The target was a DUF3617 domain-containing protein from Sphingomonadaceae.

Target sequence: MLRALGAAMAMMAAVPAVQAAAPAPRLAKGLETGEWELRGRGEGGGARRLCVSSLSQLLQSRHAGHACKNFTVSDAANRLVVTYECGAAGNGRTDLRVETSRLVQIQSQGIADGAPFAFALEGRWIGACH

Starting nanobody, numbered sequentially along the chain: QVQLQESGGGLVQAGGSLRLSCAASGSISSILTMGWYRQAPGKEREFVAGIFSNGFIVYADSVKGRFTISRDNAKNTVYLQMNSLKPEDTAVYYCAVWLRSRAPSPFASGKDFDYWGQGTQVTVSS

A model of the two together, with the target as the first chain:
């Protein structure tokens, strides 16, 4: 018969030790992270929502999910032009123009799946990701 | 309608050079991309090089550093300078164009070129 003598332990929710978390990331050029709507310009362009946490998601939208090398062509306050190379999956060039922290114009062109692509998107931040 | 006229193919020894030309005529104001594909016997057609109307250039990895694509806008002509040719470059080379009148969608499947030339044979002997 084991006797445990112990004071009642209050359940203290351990406040996790404060590790200084980096602030919620803003992307380069001051862009907001979160849910963005990407809308094709012109008739029949379509739209898609995307949870954006890295700039590559806006720069490589035709090659989403590919590991690509990124090369800066031009870097100005409200504009970023890159090329990117994804090996056998292709490559592209993206011109990102920043209107506000929540509004961008994207022009992208290149080759994917052995075929050329070229598109223009308007990206609008629309809230937190679900 | 776009018409494409290719020239410059032939027989060359390994290590040699050829220059292909493709002149476009017809309804050419909407051309987005001009480029080259090739097809070796028993193989699928593969992309070689392309040049966009804004001057952006794309190469297949297998030809990068050896082939150079260029465009003469006044003549609506695209060129493929092929240097350091290898036997595996032996193929029929096709000029191809893609028109900007098609509404682009980054969220749809890729799309073939709209017009193709008749092809020109390139044979690289060892």

All structures and binding outcomes here were predictions, with no affinity measurements behind them.

The first trial made the mutation Phe56→Leu in the nanobody's CDR2, where the phenyl ring lay against target Gly92, Arg93 and Gln109. The modelled interaction got far weaker, and the starting design remained the parent sequence. The variant could not be placed reliably on the target, so its contacts were unknown. Leucine is hydrophobic too, which suggested that the ring's size or flat shape mattered.

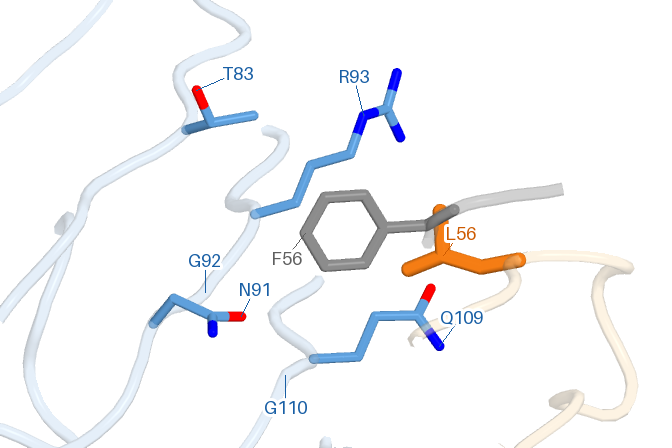
Phe56→Leu near target Gly92, Arg93 and Gln109, with the old side chain in gray, the new one in orange and target residues in blue. Only one of the repeated predictions is pictured each time, with dashes for its possible hydrogen bonds; the description keeps to bonds found in a majority of the models.

Trial 2 tested Phe52→Met, also in CDR2, replacing a ring that rested on target Gln109 and Gly110. This was predicted to diminish binding greatly and was dropped. Again no dependable binding position emerged. Glycine leaves the backbone exposed, and a rigid ring may have covered that surface better than a flexible methionine could.

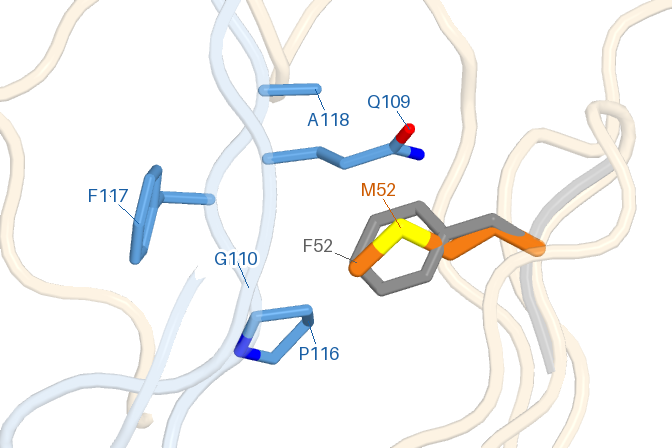
Phe52→Met near target Gln109, Gly110 and Pro116, with the variant laid onto the earlier design's pose.

In trial 3, Thr33→Arg changed a CDR1 residue that only grazed target Pro116. The variant underperformed badly in silico and was discarded. Its placement was too uncertain to read contacts from, but a long, charged side chain plausibly suited the nonpolar surroundings of Pro116 poorly.

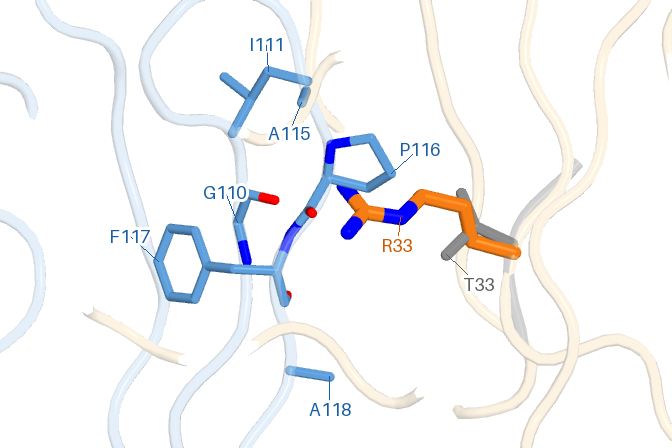
Thr33→Arg near target Ile111 and Pro116, with the variant superimposed on the earlier design's pose.

Trial 4 introduced Val58→Thr in CDR2, where valine touched target Gly110 and Ile111. The mutation was predicted to boost binding and entered the parent sequence. Thr58 formed a hydrogen bond with target Asn91. Threonine has nearly the shape of valine, with a hydroxyl in place of a methyl, so it probably gained a polar partner without needing extra room.

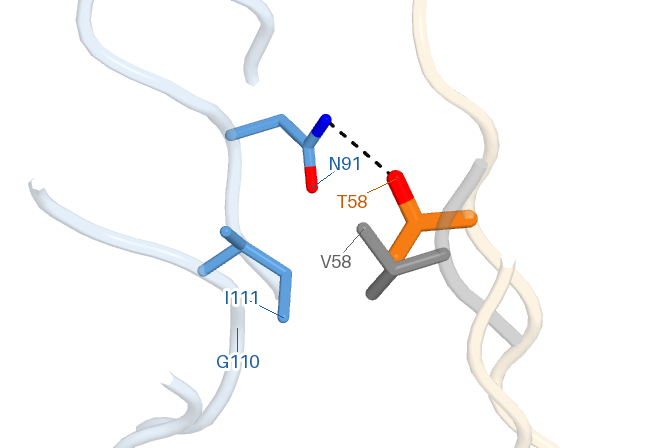
Val58→Thr beside target Asn91, Gly110 and Ile111.

Trial 5 moved to CDR3 with Phe107→His. The phenylalanine nestled among target Leu38, Gly46, Ala47, Arg48 and Leu121, and its backbone hydrogen-bonded to Arg48. The modelled interaction got weaker, so Phe107 stayed. Histidine touched and hydrogen-bonded to Arg48 but lost the rest of the patch. The smaller, more polar ring apparently could not replace the hydrophobic contact with the leucines and alanine.

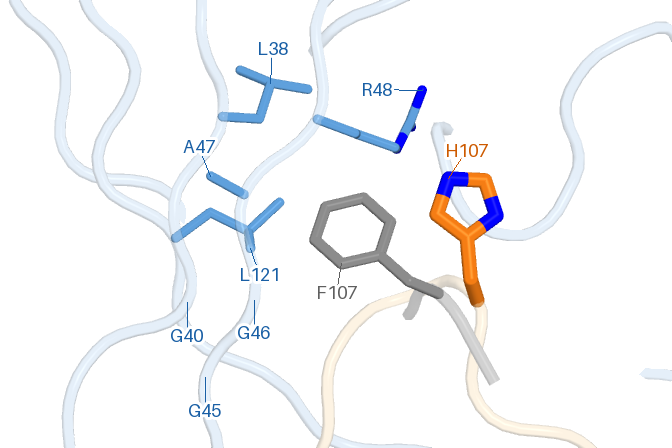
Phe107→His among target Leu38, Ala47, Arg48 and Leu121.

The mutation in trial 6 was Trp98→Arg, at a CDR3 position whose indole ring leaned on target Pro116. It underperformed the parent sequence in silico and was not kept. Arginine still reached Pro116 and added a hydrogen bond to its backbone. That bond likely did not make up for trading a broad aromatic surface for a charge beside a nonpolar residue.

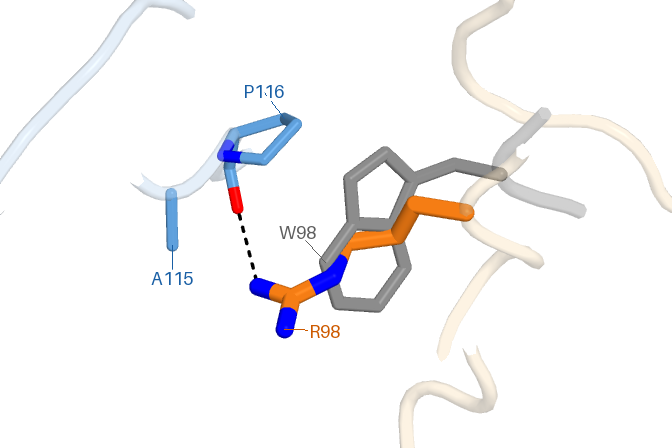
Trp98→Arg next to target Ala115 and Pro116.

Trial 7 shortened a CDR1 side chain with Leu32→Val, where leucine had only slight contact with target Ala118. Predicted binding was essentially unchanged, and the parent sequence kept its leucine. Valine made no persistent contact with the target, suggesting that the original touch had contributed little.

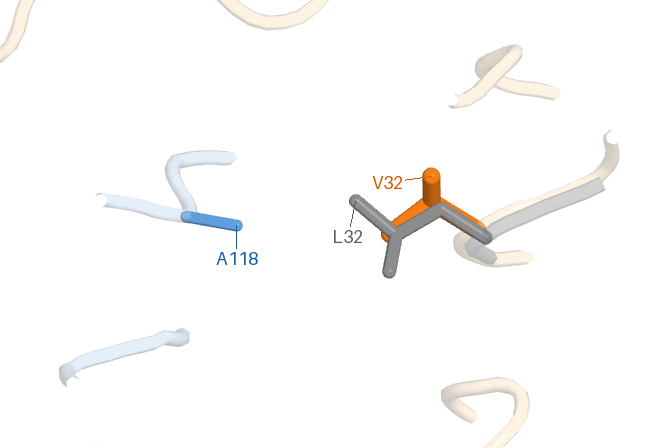
Leu32→Val near target Ala118.

In trial 8, Phe113→Leu replaced a CDR3 ring that sat against target Pro116. The variant outperformed in silico and became the parent sequence. Leu113 itself had no consistent target contact, but a backbone-to-backbone hydrogen bond appeared between nanobody Pro104 and target Ala120. The benefit may have been indirect, with the smaller side chain letting CDR3 settle differently, though the contacts did not establish this.

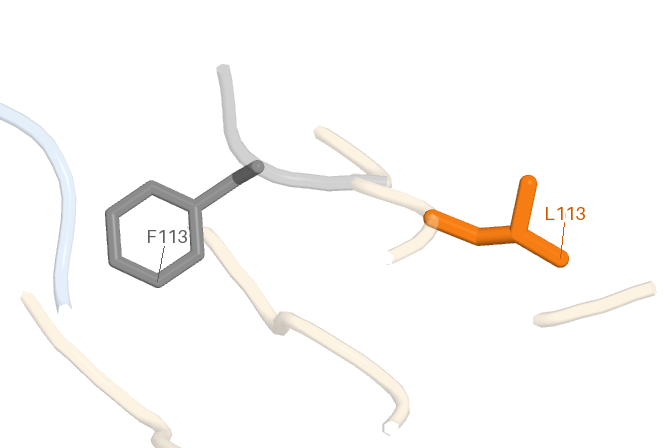
Phe113→Leu with the old binder laid onto the new pose, and no target residue close enough to be drawn.

Trial 9 tested Pro106→Gly in CDR3, where the proline ring pressed against target Phe119 and Leu121. The change was predicted to diminish binding and was set aside. Glycine only brushed those residues. Nanobody Pro104 also lost its backbone hydrogen bond to target Ala120, and nanobody Ser105 lost both its hydrogen bond and its packing with target Gly45. Proline probably supplied hydrophobic surface while also stiffening the loop to hold its neighbors in place.

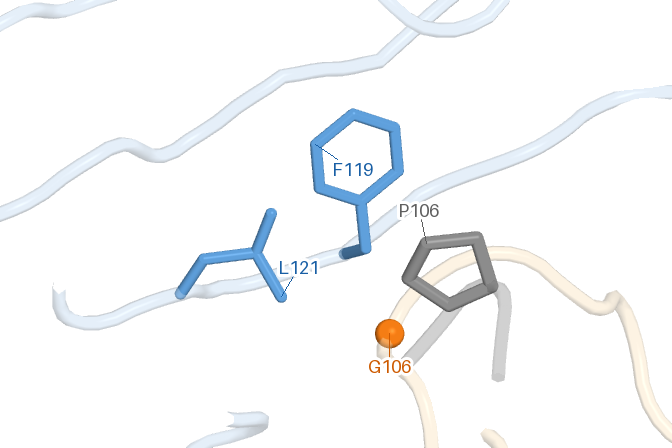
Pro106→Gly beside target Phe119 and Leu121.

Trial 10 returned to CDR2 with Phe56→Glu, the ring then lying against target Arg93 and Gln109. The modelled interaction became much weaker, and Phe56 was retained. Glutamate touched the same residues and even formed a salt bridge with Arg93. In CDR3, however, the bond from Pro104 to target Ala120 disappeared, as did the contacts of Ser105 with target Gly45 and Phe107 with target Gly46. A complementary charge seemed a poor substitute for an aromatic face, which may have helped seat the whole nanobody.

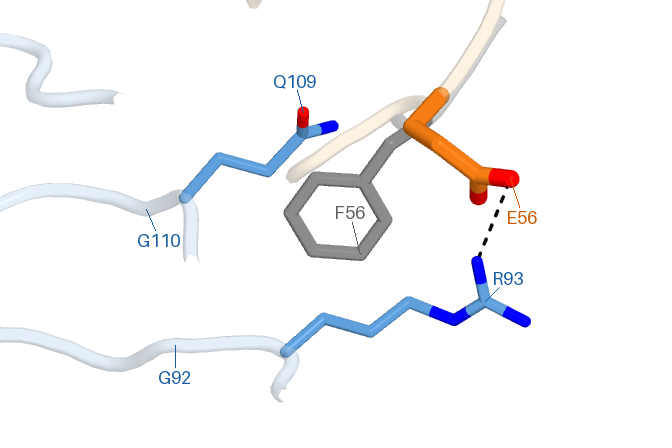
Phe56→Glu next to target Arg93 and Gln109.

Trial 11 made the mutation Thr33→Phe in CDR1, where threonine by now rested on target Pro116. It was predicted to boost binding and was carried forward. The new ring spanned target Ile111 and Pro116, probably filling nonpolar space that threonine was too small to cover and that had not suited arginine.

Other contacts shifted as well. Nanobody Phe47, Phe56 and Asp61 gained contact with target Gly114, Gly92 and Gly87, respectively. Nanobody Phe52 left target Pro116, Ser105 no longer packed against target Gly45, and the hydrogen bond from Pro104 to target Ala120 was lost, so that bond was evidently dispensable here.

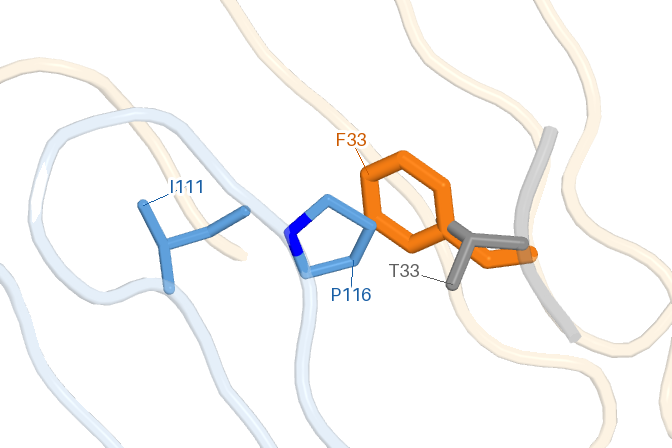
Thr33→Phe beside target Ile111 and Pro116.

In trial 12, Asn54→Tyr altered a CDR2 residue that hydrogen-bonded to target Gln109. The variant underperformed in silico, leaving the parent sequence as it was. Tyrosine lay against Gln109 without the hydrogen bond. Although nanobody Phe52 picked up target Pro116 and Phe117, and Phe56 picked up target Gly110, the small amide's specific bond appeared to be worth more than the added packing.

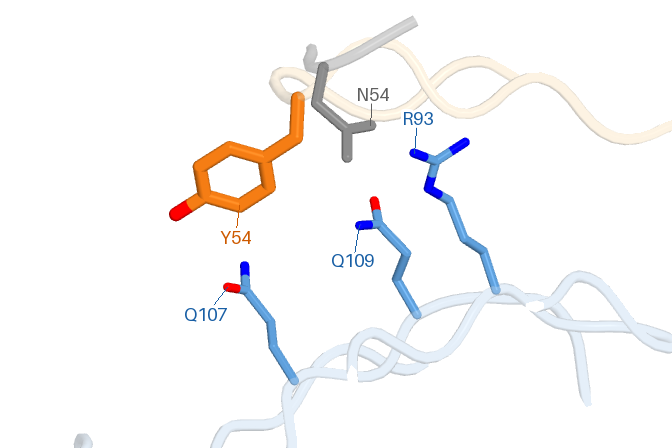
Asn54→Tyr near target Arg93, Gln107 and Gln109.

Trial 13 enlarged a CDR3 ring with Phe107→Trp, at the patch formed by target Leu38, Gly46, Ala47, Arg48 and Leu121. The modelled interaction was about as strong as before, and the mutation was not adopted. Tryptophan kept Leu38, Ala47 and Arg48, gave up Gly46 and Leu121, and hydrogen-bonded to the backbone of target Gly45. Gains and losses probably cancelled. Together with the histidine variant, this pointed to a preference for a large, mostly nonpolar ring.

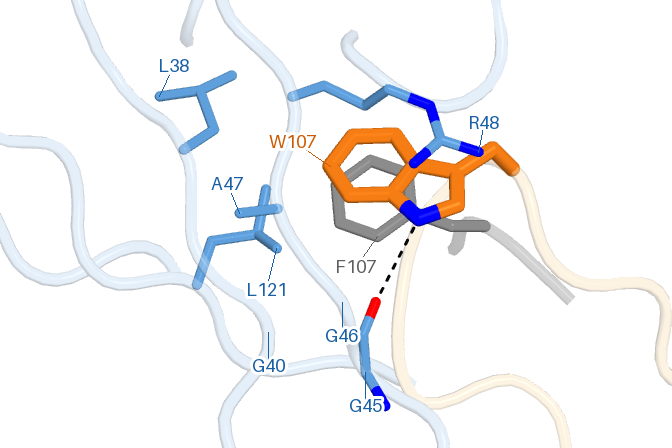
Phe107→Trp among target Leu38, Gly45, Ala47, Arg48 and Leu121.

Trial 14 examined Phe33→Ala, removing the CDR1 ring that covered target Ile111 and Pro116. Predicted binding diminished sharply, so the parent sequence kept Phe33. Alanine had no lasting contact with the target. With threonine intermediate and arginine poorly tolerated, this supported the idea that the position needed bulk of a hydrophobic kind.

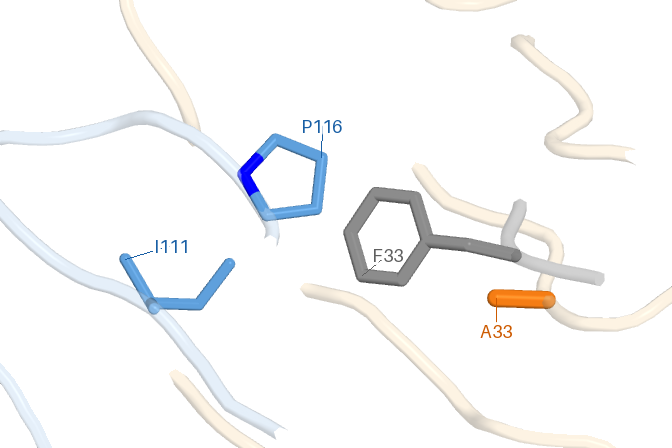
Phe33→Ala near target Ile111 and Pro116.

The mutation in trial 15, Tyr59→Phe, took the hydroxyl off a CDR2 residue in marginal contact with target Asn91. The variant performed on a par with the parent sequence in silico and was not taken up. Phenylalanine skimmed Asn91 just as lightly, so the hydroxyl seemed to matter little to the interface.

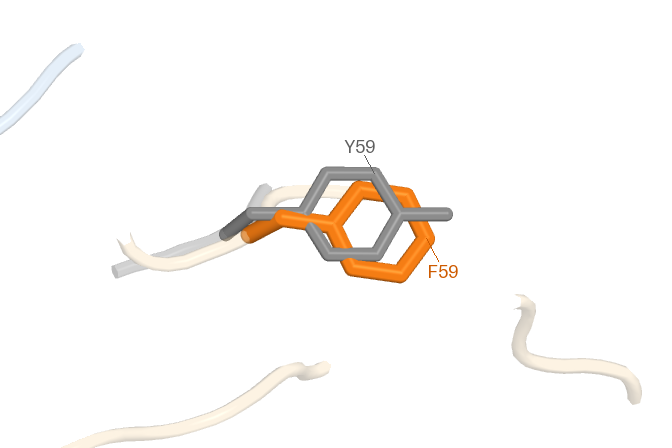
Tyr59→Phe, with no target residue near enough to be drawn.

Trial 16 repeated Leu32→Val in CDR1, now with Phe33 next door and leucine still just reaching target Ala118. Once more predicted binding held level, and Leu32 stayed. Valine made no stable target contact. Nanobody Tyr37 gained packing against target Gly114 as Phe47 lost it, while Phe52 gained target Pro116 and Phe107 lost target Gly46. These looked like minor rearrangements with no net effect.

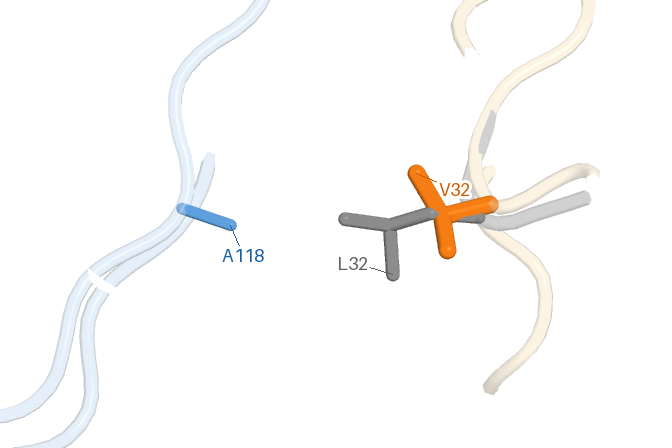
Leu32→Val in the later parent sequence, near target Ala118.

Trial 17 tested Phe56→Lys in CDR2, where the ring touched target Thr83, Gly92, Arg93 and Gln109. The variant fell far short of the parent sequence in silico and was discarded. Lysine lost that packing and brought a positive charge close to Arg93, although nanobody Phe52 gained contact with target Pro116. Repulsion may have contributed, but leucine and glutamate had also fared very poorly, making loss of the aromatic ring the likeliest shared cause.

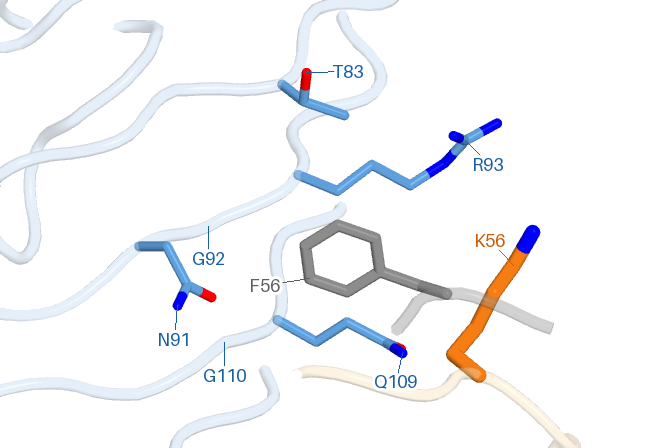
Phe56→Lys near target Thr83, Gly92, Arg93 and Gln109.

The best design was the one from trial 11, combining Thr33→Phe, Val58→Thr and Phe113→Leu. It far outperformed the starting nanobody in silico, and its interface was predicted with confidence.

Final sequence: QVQLQESGGGLVQAGGSLRLSCAASGSISSILFMGWYRQAPGKEREFVAGIFSNGFITYADSVKGRFTISRDNAKNTVYLQMNSLKPEDTAVYYCAVWLRSRAPSPFASGKDLDYWGQGTQVTVSS

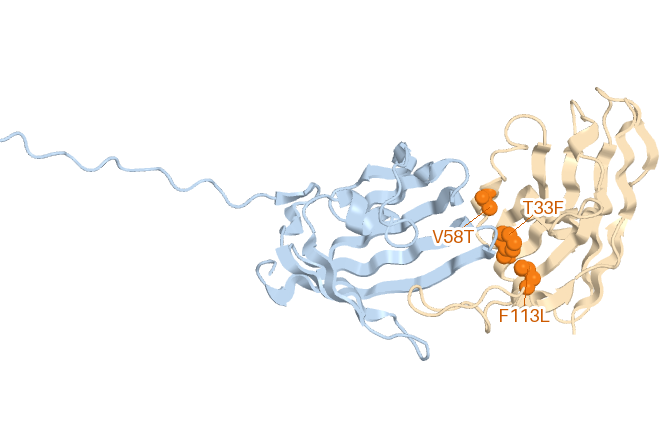
The whole final complex, with the target in pale blue, the binder in pale orange and side chains that differ from the start as orange spheres.

Overall, the predictions favored nanobody rings laid across the target's strands. These were Phe56 over target Thr83, Gly92, Arg93 and Gln109, Phe52 over Gln109 and Gly110, Phe33 over Ile111 and Pro116, and Trp98 over Pro116, Phe117 and Ala118. Further along CDR3, they favored a rigid Pro106 against target Phe119 and Leu121, and phenylalanine or tryptophan at 107 against target Leu38, Ala47 and Arg48.

Small polar side chains were preferred where they had a partner, as with nanobody Asn54 and target Gln109, or Thr58 and target Asn91. Leucine was favored over phenylalanine at 113 and did touch target Pro116 in the final model. The framework contributed too, though it was never mutated: Tyr37 hydrogen-bonded to the backbone of target Gly114, Phe47 lay against target Ile111 and Gly114, Asp61 touched target Gly87, and Lys64 formed a salt bridge with target Glu85. Nanobody positions 32 and 59 tolerated the conservative changes tried.

The predictions argued against replacing the ring at 52 or 56 with an aliphatic chain, placing a charge at 33, 56 or 98, and putting histidine at 107, even where a new salt bridge or hydrogen bond resulted. They also disfavored stripping position 33 to alanine, loosening 106 to glycine, and trading the hydrogen bond at 54 for bulk.